# Side-chain choices for a minibinder against an archaeal DNA-binding protein

The binder covered a surface of this archaeal DNA-binding protein where strands rich in basic side chains met loops bearing charged residues and a tyrosine.

Target sequence: MSQAELTREVARRVFASEFNDSTYTFKESDDERAPNYALLPTGDRANRVFAVGTLTETEDVGEDSEYWRGRVVDPTGTFFVYAGQYQPEAASVLRDTETPAYVSVVGKPRTYETEDGTVNVSVRPETISIVDEATRDRWVVETAERTLDRIEEFEAWQDDQEAPESGSTAPTNEYAQMARERYDSPVENYRRDVIEALENVEDVEATA

Starting design, a two-helix minibinder of 74 residues: NFIIDMLEEEIDSALNGMNYYMDKIAMLKFELKTASGGRRRELKRQIAENHEKLRGYLAEIQANKAIVAILRNQ

Predicted starting complex, target first:
Amino acid sequence: MSQAELTREVARRVFASEFNDSTYTFKESDDERAPNYALLPTGDRANRVFAVGTLTETEDVGEDSEYWRGRVVDPTGTFFVYAGQYQPEAASVLRDTETPAYVSVVGKPRTYETEDGTVNVSVRPETISIVDEATRDRWVVETAERTLDRIEEFEAWQDDQEAPESGSTAPTNEYAQMARERYDSPVENYRRDVIEALENVEDVEATA
Amino acid sequence: NFIIDMLEEEIDSALNGMNYYMDKIAMLKFELKTASGGRRRELKRQIAENHEKLRGYLAEIQANKAIVAILRNQ
């Protein structure tokens, strides 16, 4: 058995701005149990994400049964989180939590098309937990580090494609190639988001 | 613990299956909004069938979570 067949997919740390741009999804087989991946613009695949932010609003948007929407805000934007009867623990957190509160969310990206034809991305949660500000700050730093790692690999791949050096071979990066083909956003946008997110954490510390 | 790790992988696999049928139900419900006559009746039947498949995955998840809880108490 390959390790991939036995191992649960590692949750990706991604800021809300990049997550919301990750509108292309794909599977690598047509099995109904096959993971569904969102393609990250910085050159990775995500079957599962780990997000931390401020839960600012919850609302039951269901018609026939409860369907809770939560807005989880990080320094770069908003994750939309939806939980219904098939995510009972997460739905209970959205129903019962008084906002605002710091929360962590582990879950799977889902796309949906709005009435005007725009494709949006949300999180279908596996777990939502109340956390503290120190946890939120730590998540921002770690997410910044992971995002910069992806950007560096993307840029190394891109540089190798444009002007390959003699005797040098960068590893292939199939997800960077997919992202360049599918998305128009330059990775510099996400580098800027990282810088702003890290400055936000430092400004809070300085003003306390 | 090898057994807990295997059950957690099965739970994640079942979550993917449950999501598959949740997406199919959403698509069928979207079509139902504009359907009439026999097509409307057929869509309702298909929605019920897909809900049954989805509930099978949910039961698998719940059963495996219960076993994990027992094993962690030991």

The binder's first helix lay across target strand residues Arg48, Lys108, Arg110, Arg124 and Glu126, and both helices reached the target loops carrying Glu32, Arg33 and Tyr86. All structures and outcomes here were computed, and none was tested experimentally.

## 1. Glu8→Gly/Leu54→Phe

The Glu8→Gly/Leu54→Phe variant was predicted to be strongly affinity-reducing, and the starting design was retained. Binder Glu8, in the first helix, had only grazed target Arg8, while Leu54, in the second, had rested against target Tyr86. The variant could not be placed reliably on the target. Glycine may have destabilized the helix, or phenylalanine may have crowded the tyrosine, but their effects were not separated.

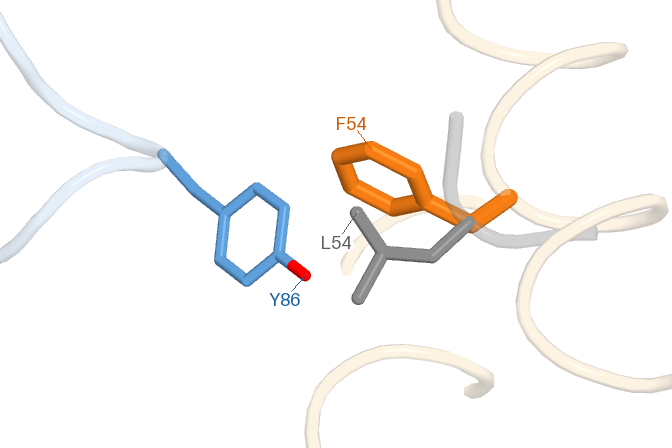
Binder Leu54→Phe beside target Tyr86, with the old side chain gray, the new one orange and the target residue blue. In every panel, a dashed line is a polar contact in that particular model; the description keeps to bonds found in a majority of the models.

## 2. Asn16→Met

Set against the starting design, Asn16→Met was far inferior in predicted binding and was dropped. In the first helix, Asn16 had hydrogen-bonded to target Lys108 and the backbone of target Arg33, while nestling against Arg33 and Ala34 in that loop. With methionine, no dependable binding arrangement emerged, suggesting that a nonpolar side chain could not replace the amide bridging loop and strand.

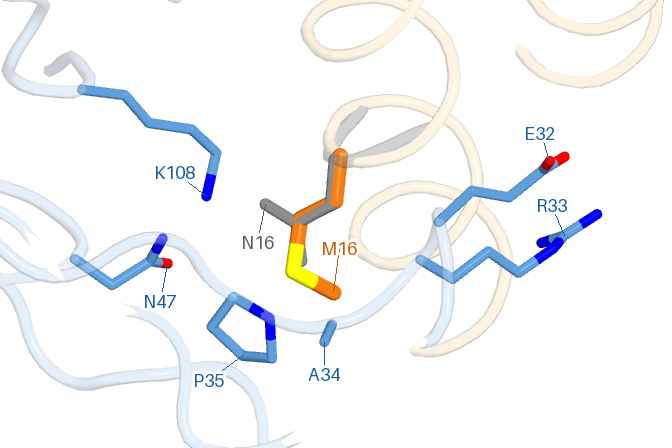
Binder Asn16→Met, laid onto the earlier design's pose, near target Arg33, Ala34, Asn47 and Lys108.

## 3. Ser13→Trp

Ser13→Trp appeared to have no effect on modelled binding and was not kept. This first-helix position exchanged a hydrogen bond to target Arg33 for packing against it. Elsewhere, the binder gained contacts with target Gln87 and Pro88 and lost some packing against target Glu32, changes that may have offset one another.

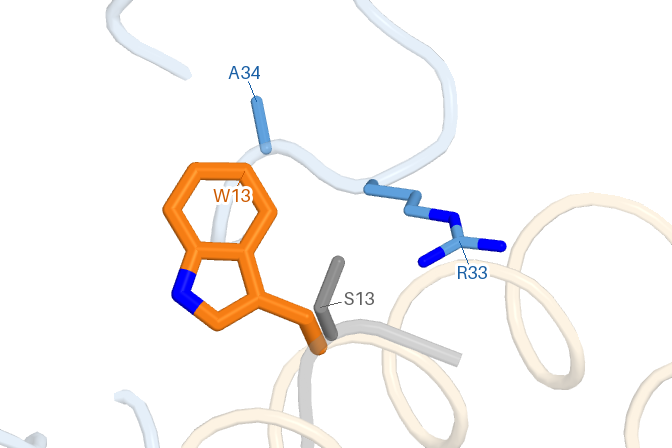
Binder Ser13→Trp beside target Arg33 and Ala34.

## 4. Tyr57→Phe

Tyr57→Phe gave essentially no change in predicted affinity, so tyrosine stayed. The second-helix ring still lay against target Glu32 and Arg33 but lost its hydrogen bond to the glutamate, implying that the hydroxyl contributed little in this design.

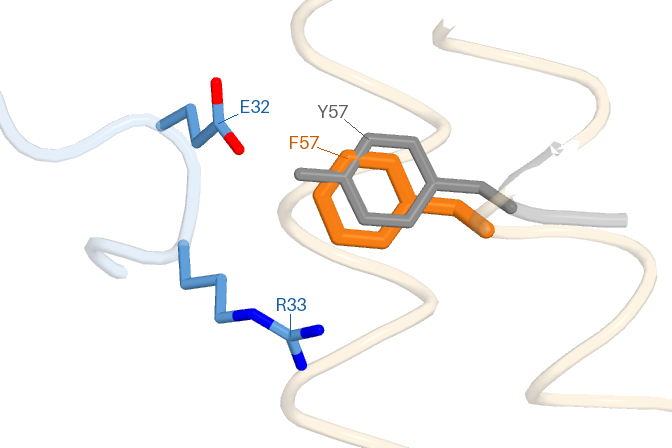
Binder Tyr57→Phe beside target Glu32 and Arg33.

## 5. Met22→Glu

Met22→Glu was predicted to be strongly affinity-enhancing, and this variant became the best design so far. The first-helix methionine had leaned against target Tyr86 and Arg124. Glutamate instead formed salt bridges with target Arg110 and Arg124 and a hydrogen bond with target Gln87. Binder Asn19 and Asp23 lost their polar links to target Arg124, but a carboxylate beside the arginines apparently more than compensated.

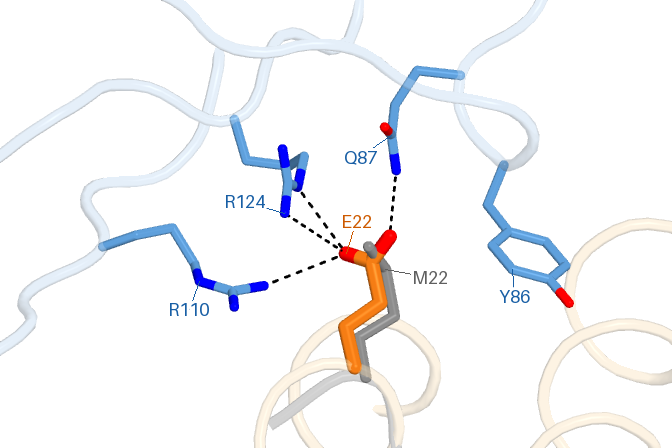
Binder Met22→Glu among target Tyr86, Gln87, Arg110 and Arg124.

## 6. Leu15→Tyr/Arg72→Leu

Compared with the Glu22 design, Leu15→Tyr/Arg72→Leu was indistinguishable in predicted binding, and neither mutation was kept. Tyrosine in the first helix lay against target Lys108 and Glu126, as leucine had. Position 72, near the end of the second helix, made no lasting target contact with either side chain.

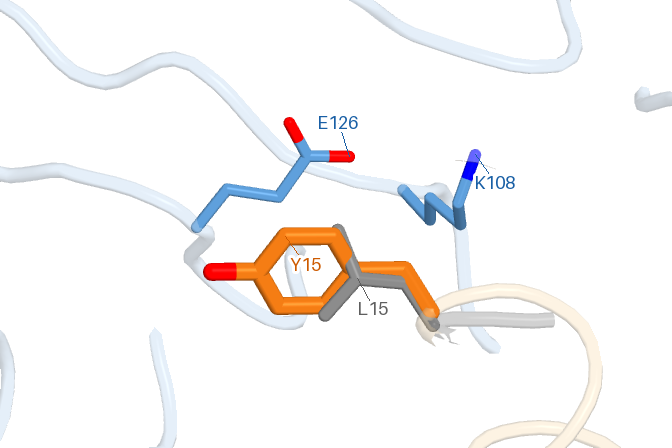
Binder Leu15→Tyr beside target Lys108 and Glu126.

## 7. Asn19→Asp

Asn19→Asp appeared to leave computed binding unchanged and was set aside. This first-helix residue's hydrogen bond to target Arg110 gave way to a salt bridge and a backbone hydrogen bond. With binder Glu22 already pairing with that arginine, another acid may have had little to add.

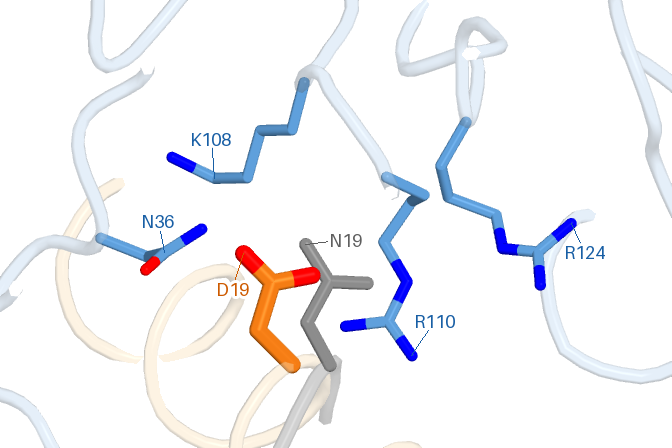
Binder Asn19→Asp near target Asn36, Lys108, Arg110 and Arg124.

## 8. Met18→Val

Met18→Val brought a predicted loss in affinity, so methionine stayed. It had reached from the first helix to lie against target Tyr86, which valine hardly met. Binder Leu58 also lost contact with that ring, and new contacts from binder Asn19 and Glu22 did not make up the difference. Valine's shorter reach and poorer fit to helices were both plausible causes.

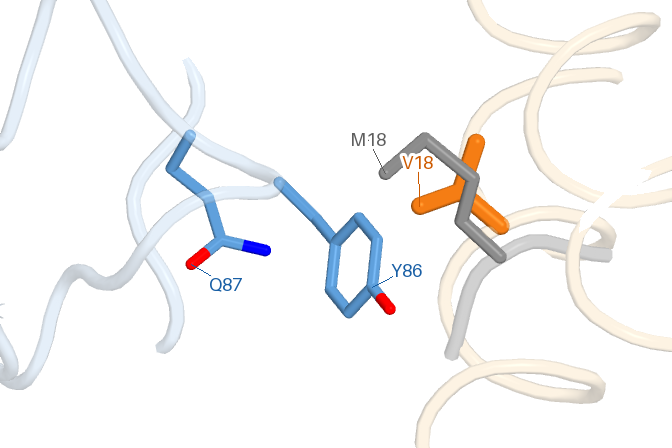
Binder Met18→Val beside target Tyr86 and Gln87.

## 9. Arg55→Trp

Arg55→Trp was predicted to be affinity-neutral and was not adopted. Either side chain at this second-helix position only skimmed target Tyr86, so the large ring found little to engage. Elsewhere, the binder gained contacts with target Arg124 but lost some with target Asn47 and Lys108.

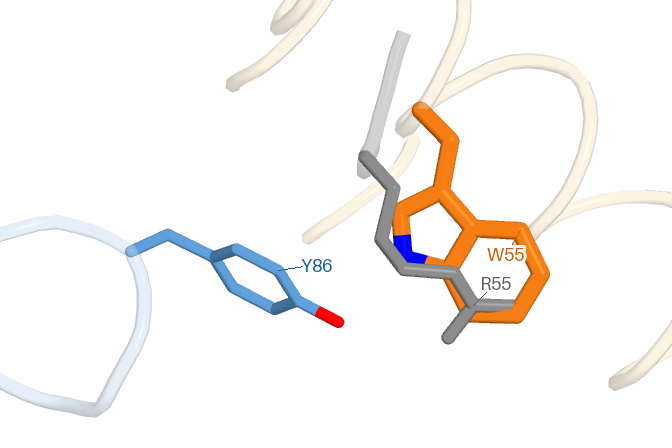
Binder Arg55→Trp near target Tyr86.

## 10. Glu8→Asp/Asn19→Ser

Against the best design so far, Glu8→Asp/Asn19→Ser showed comparable modelled binding and was not carried forward. In the first helix, Asp8 settled against target Arg8, which glutamate had only brushed, and Ser19 hydrogen-bonded through the backbone to target Arg110, the asparagine's former partner. Both positions thus kept the same neighbours.

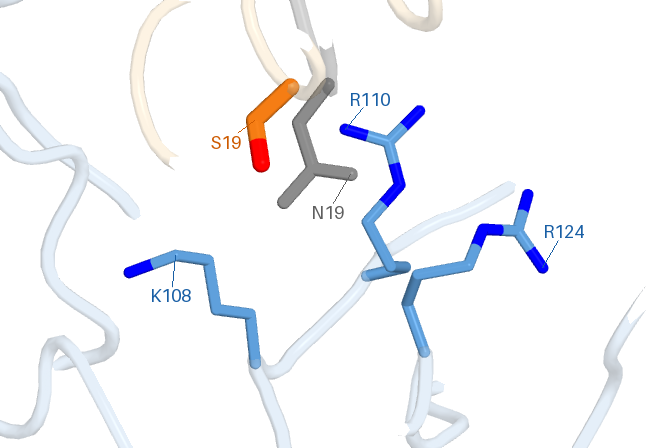
Binder Asn19→Ser near target Lys108, Arg110 and Arg124.

## 11. Asn19→Ser

Asn19→Ser alone appeared to have no effect on predicted binding, and the Glu22 design stood. Here serine lost the hydrogen bond to target Arg110 and made only glancing contact with it and target Lys108. That bond therefore seemed dispensable.

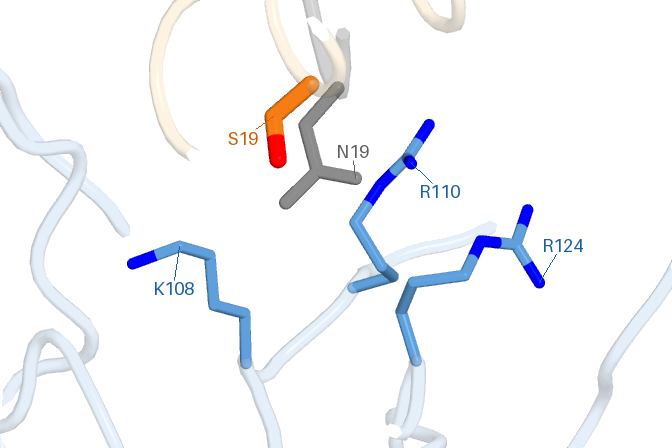
Binder Asn19→Ser shown with target Lys108, Arg110 and Arg124.

## 12. Tyr21→Arg

Tyr21→Arg produced a predicted gain in affinity and joined Glu22 in the best design so far. The first-helix tyrosine had rested against target Glu32 and hydrogen-bonded to it, whereas arginine formed a salt bridge. An opposite charge probably suited this acidic loop residue better than a neutral ring did.

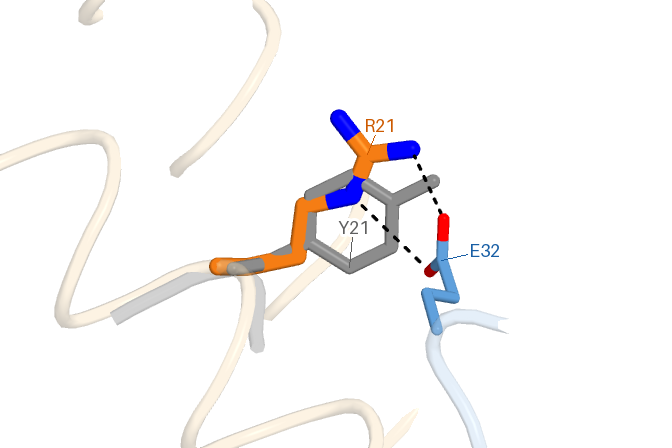
Binder Tyr21→Arg beside target Glu32.

## 13. Ser13→Tyr/Glu60→Gln

Ser13→Tyr/Glu60→Gln was computed to be affinity-neutral relative to the Arg21/Glu22 design and was left out. Binder Tyr13 leaned on target Arg33 in place of serine's hydrogen bond, while Gln60, in the second helix, lost the salt bridge to that arginine. Binder Glu10 paired with it instead, possibly masking the loss.

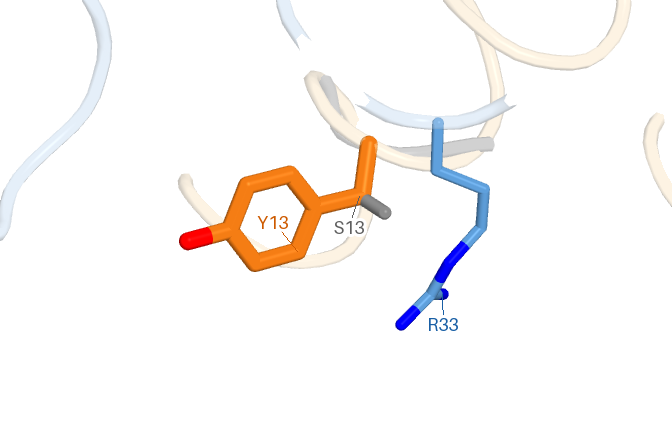
Binder Ser13→Tyr beside target Arg33.

## 14. Asp12→Asn/Asn19→Gly

Set against the Arg21/Glu22 design, Asp12→Asn/Asn19→Gly was superior in predicted binding, and both first-helix mutations were carried forward. Binder Asp12 had formed salt bridges with target Arg8 and Lys108 but sat near the like charge of target Glu126. The neutral asparagine hydrogen-bonded to target Asn47 and Lys108 and lay against target Arg48. Binder position 19 largely withdrew from target Arg110, while binder Tyr57 regained packing against target Glu32. Relief of charge repulsion was a plausible explanation, although neither mutation could be credited alone.

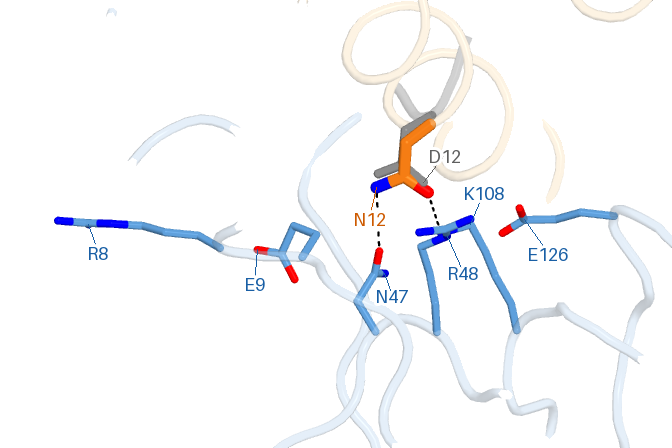
Binder Asp12→Asn among target Arg8, Asn47, Arg48, Lys108 and Glu126.

## 15. Asn12→Glu

Asn12→Glu appeared to impair modelled binding, so asparagine stayed. Glutamate replaced the hydrogen bonds to target Asn47 and Lys108 with salt bridges to target Arg48 and Lys108, but returned a negative charge to the vicinity of target Glu126. Together with the aspartate result, this suggested that the mixed-charge patch preferred a neutral amide to an acid.

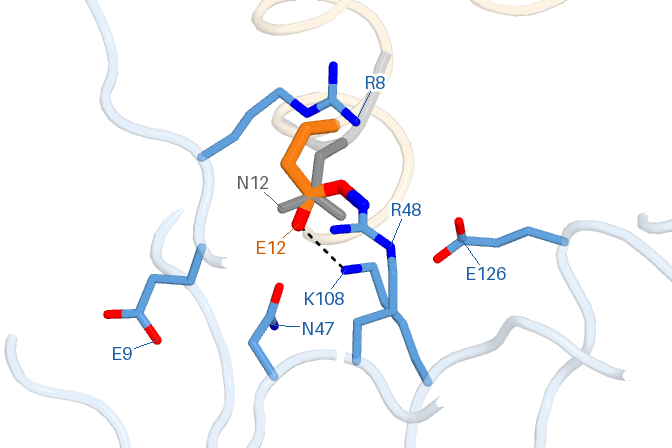
Binder Asn12→Glu among target Arg8, Asn47, Arg48, Lys108 and Glu126.

## 16. Glu9→Val

Glu9→Val yielded no appreciable change in predicted affinity and was not retained. Early in the first helix, glutamate had brushed target Met1 and Leu6, whereas valine sat against target Arg8. This edge of the interface seemed to accept either.

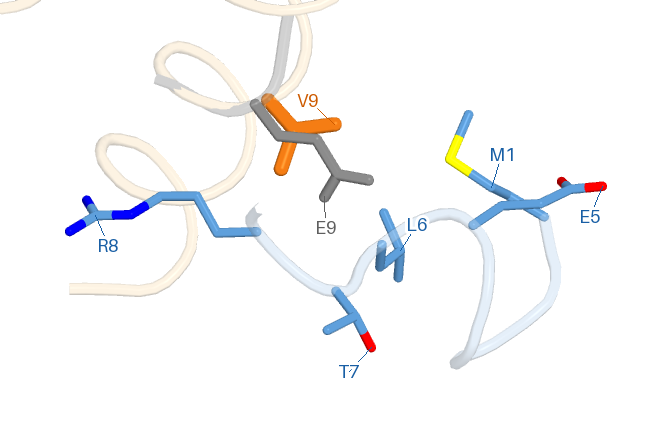
Binder Glu9→Val near target Met1, Leu6 and Arg8.

## 17. Asp23→Gln/Leu58→Gln

Asp23→Gln/Leu58→Gln was predicted to be affinity-reducing and was dropped. In the first helix, position 23 lost its salt bridge to target Arg110. In the second, leucine's packing against target Tyr86 and Pro88 dwindled to faint contact with them and target Gln85. Salt bridges from binder Glu22 to target Arg110 and from binder Lys65 to target Glu89 also disappeared. Lost charge pairing, lost hydrophobic contact or both could have been responsible.

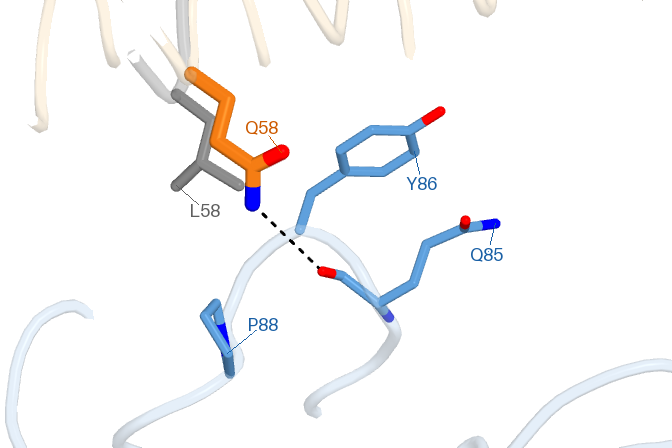
Binder Leu58→Gln near target Gln85, Tyr86 and Pro88.

## The overall best design and what the target favored

The overall best design carried Asp12→Asn/Asn19→Gly/Tyr21→Arg/Met22→Glu. Its interface was modelled with confidence, and its predicted binding was far better than that of the starting design.

Final sequence: NFIIDMLEEEINSALNGMGYREDKIAMLKFELKTASGGRRRELKRQIAENHEKLRGYLAEIQANKAIVAILRNQ

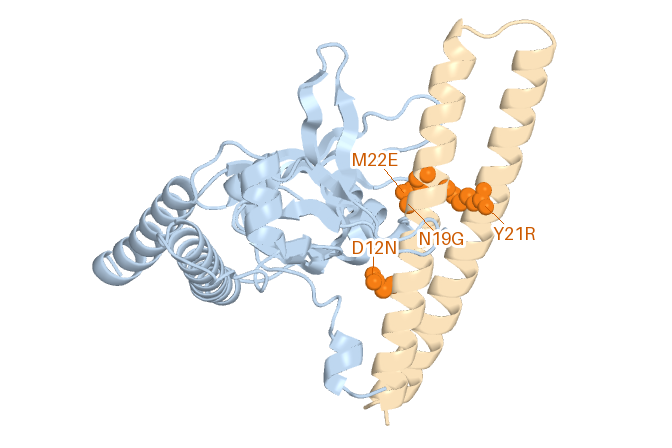
The whole final complex, with the target pale blue, the binder pale orange and the side chains that differ from the start as orange spheres.

The predictions favored a first helix matched to the target's local charges: glutamate at binder position 22 for target Arg110 and Arg124, and arginine at 21 for target Glu32. They favored asparagine at binder position 16, linking the target's Arg33 loop to its Lys108, and at 12, where target Glu126 lay among basic residues.

Around target Tyr86, they favored keeping binder Met18. The case for the hydrophobic binder residues Leu54 and Leu58, and for its acidic Asp23, rested only on paired mutations. Binder positions 9, 13, 15, 19, 55 and 57 tolerated the substitutions tried. By these predictions, the choices to avoid were methionine at binder position 16, an acid at 12, a short branched side chain at 18, and the pairs Gly8/Phe54 and Gln23/Gln58.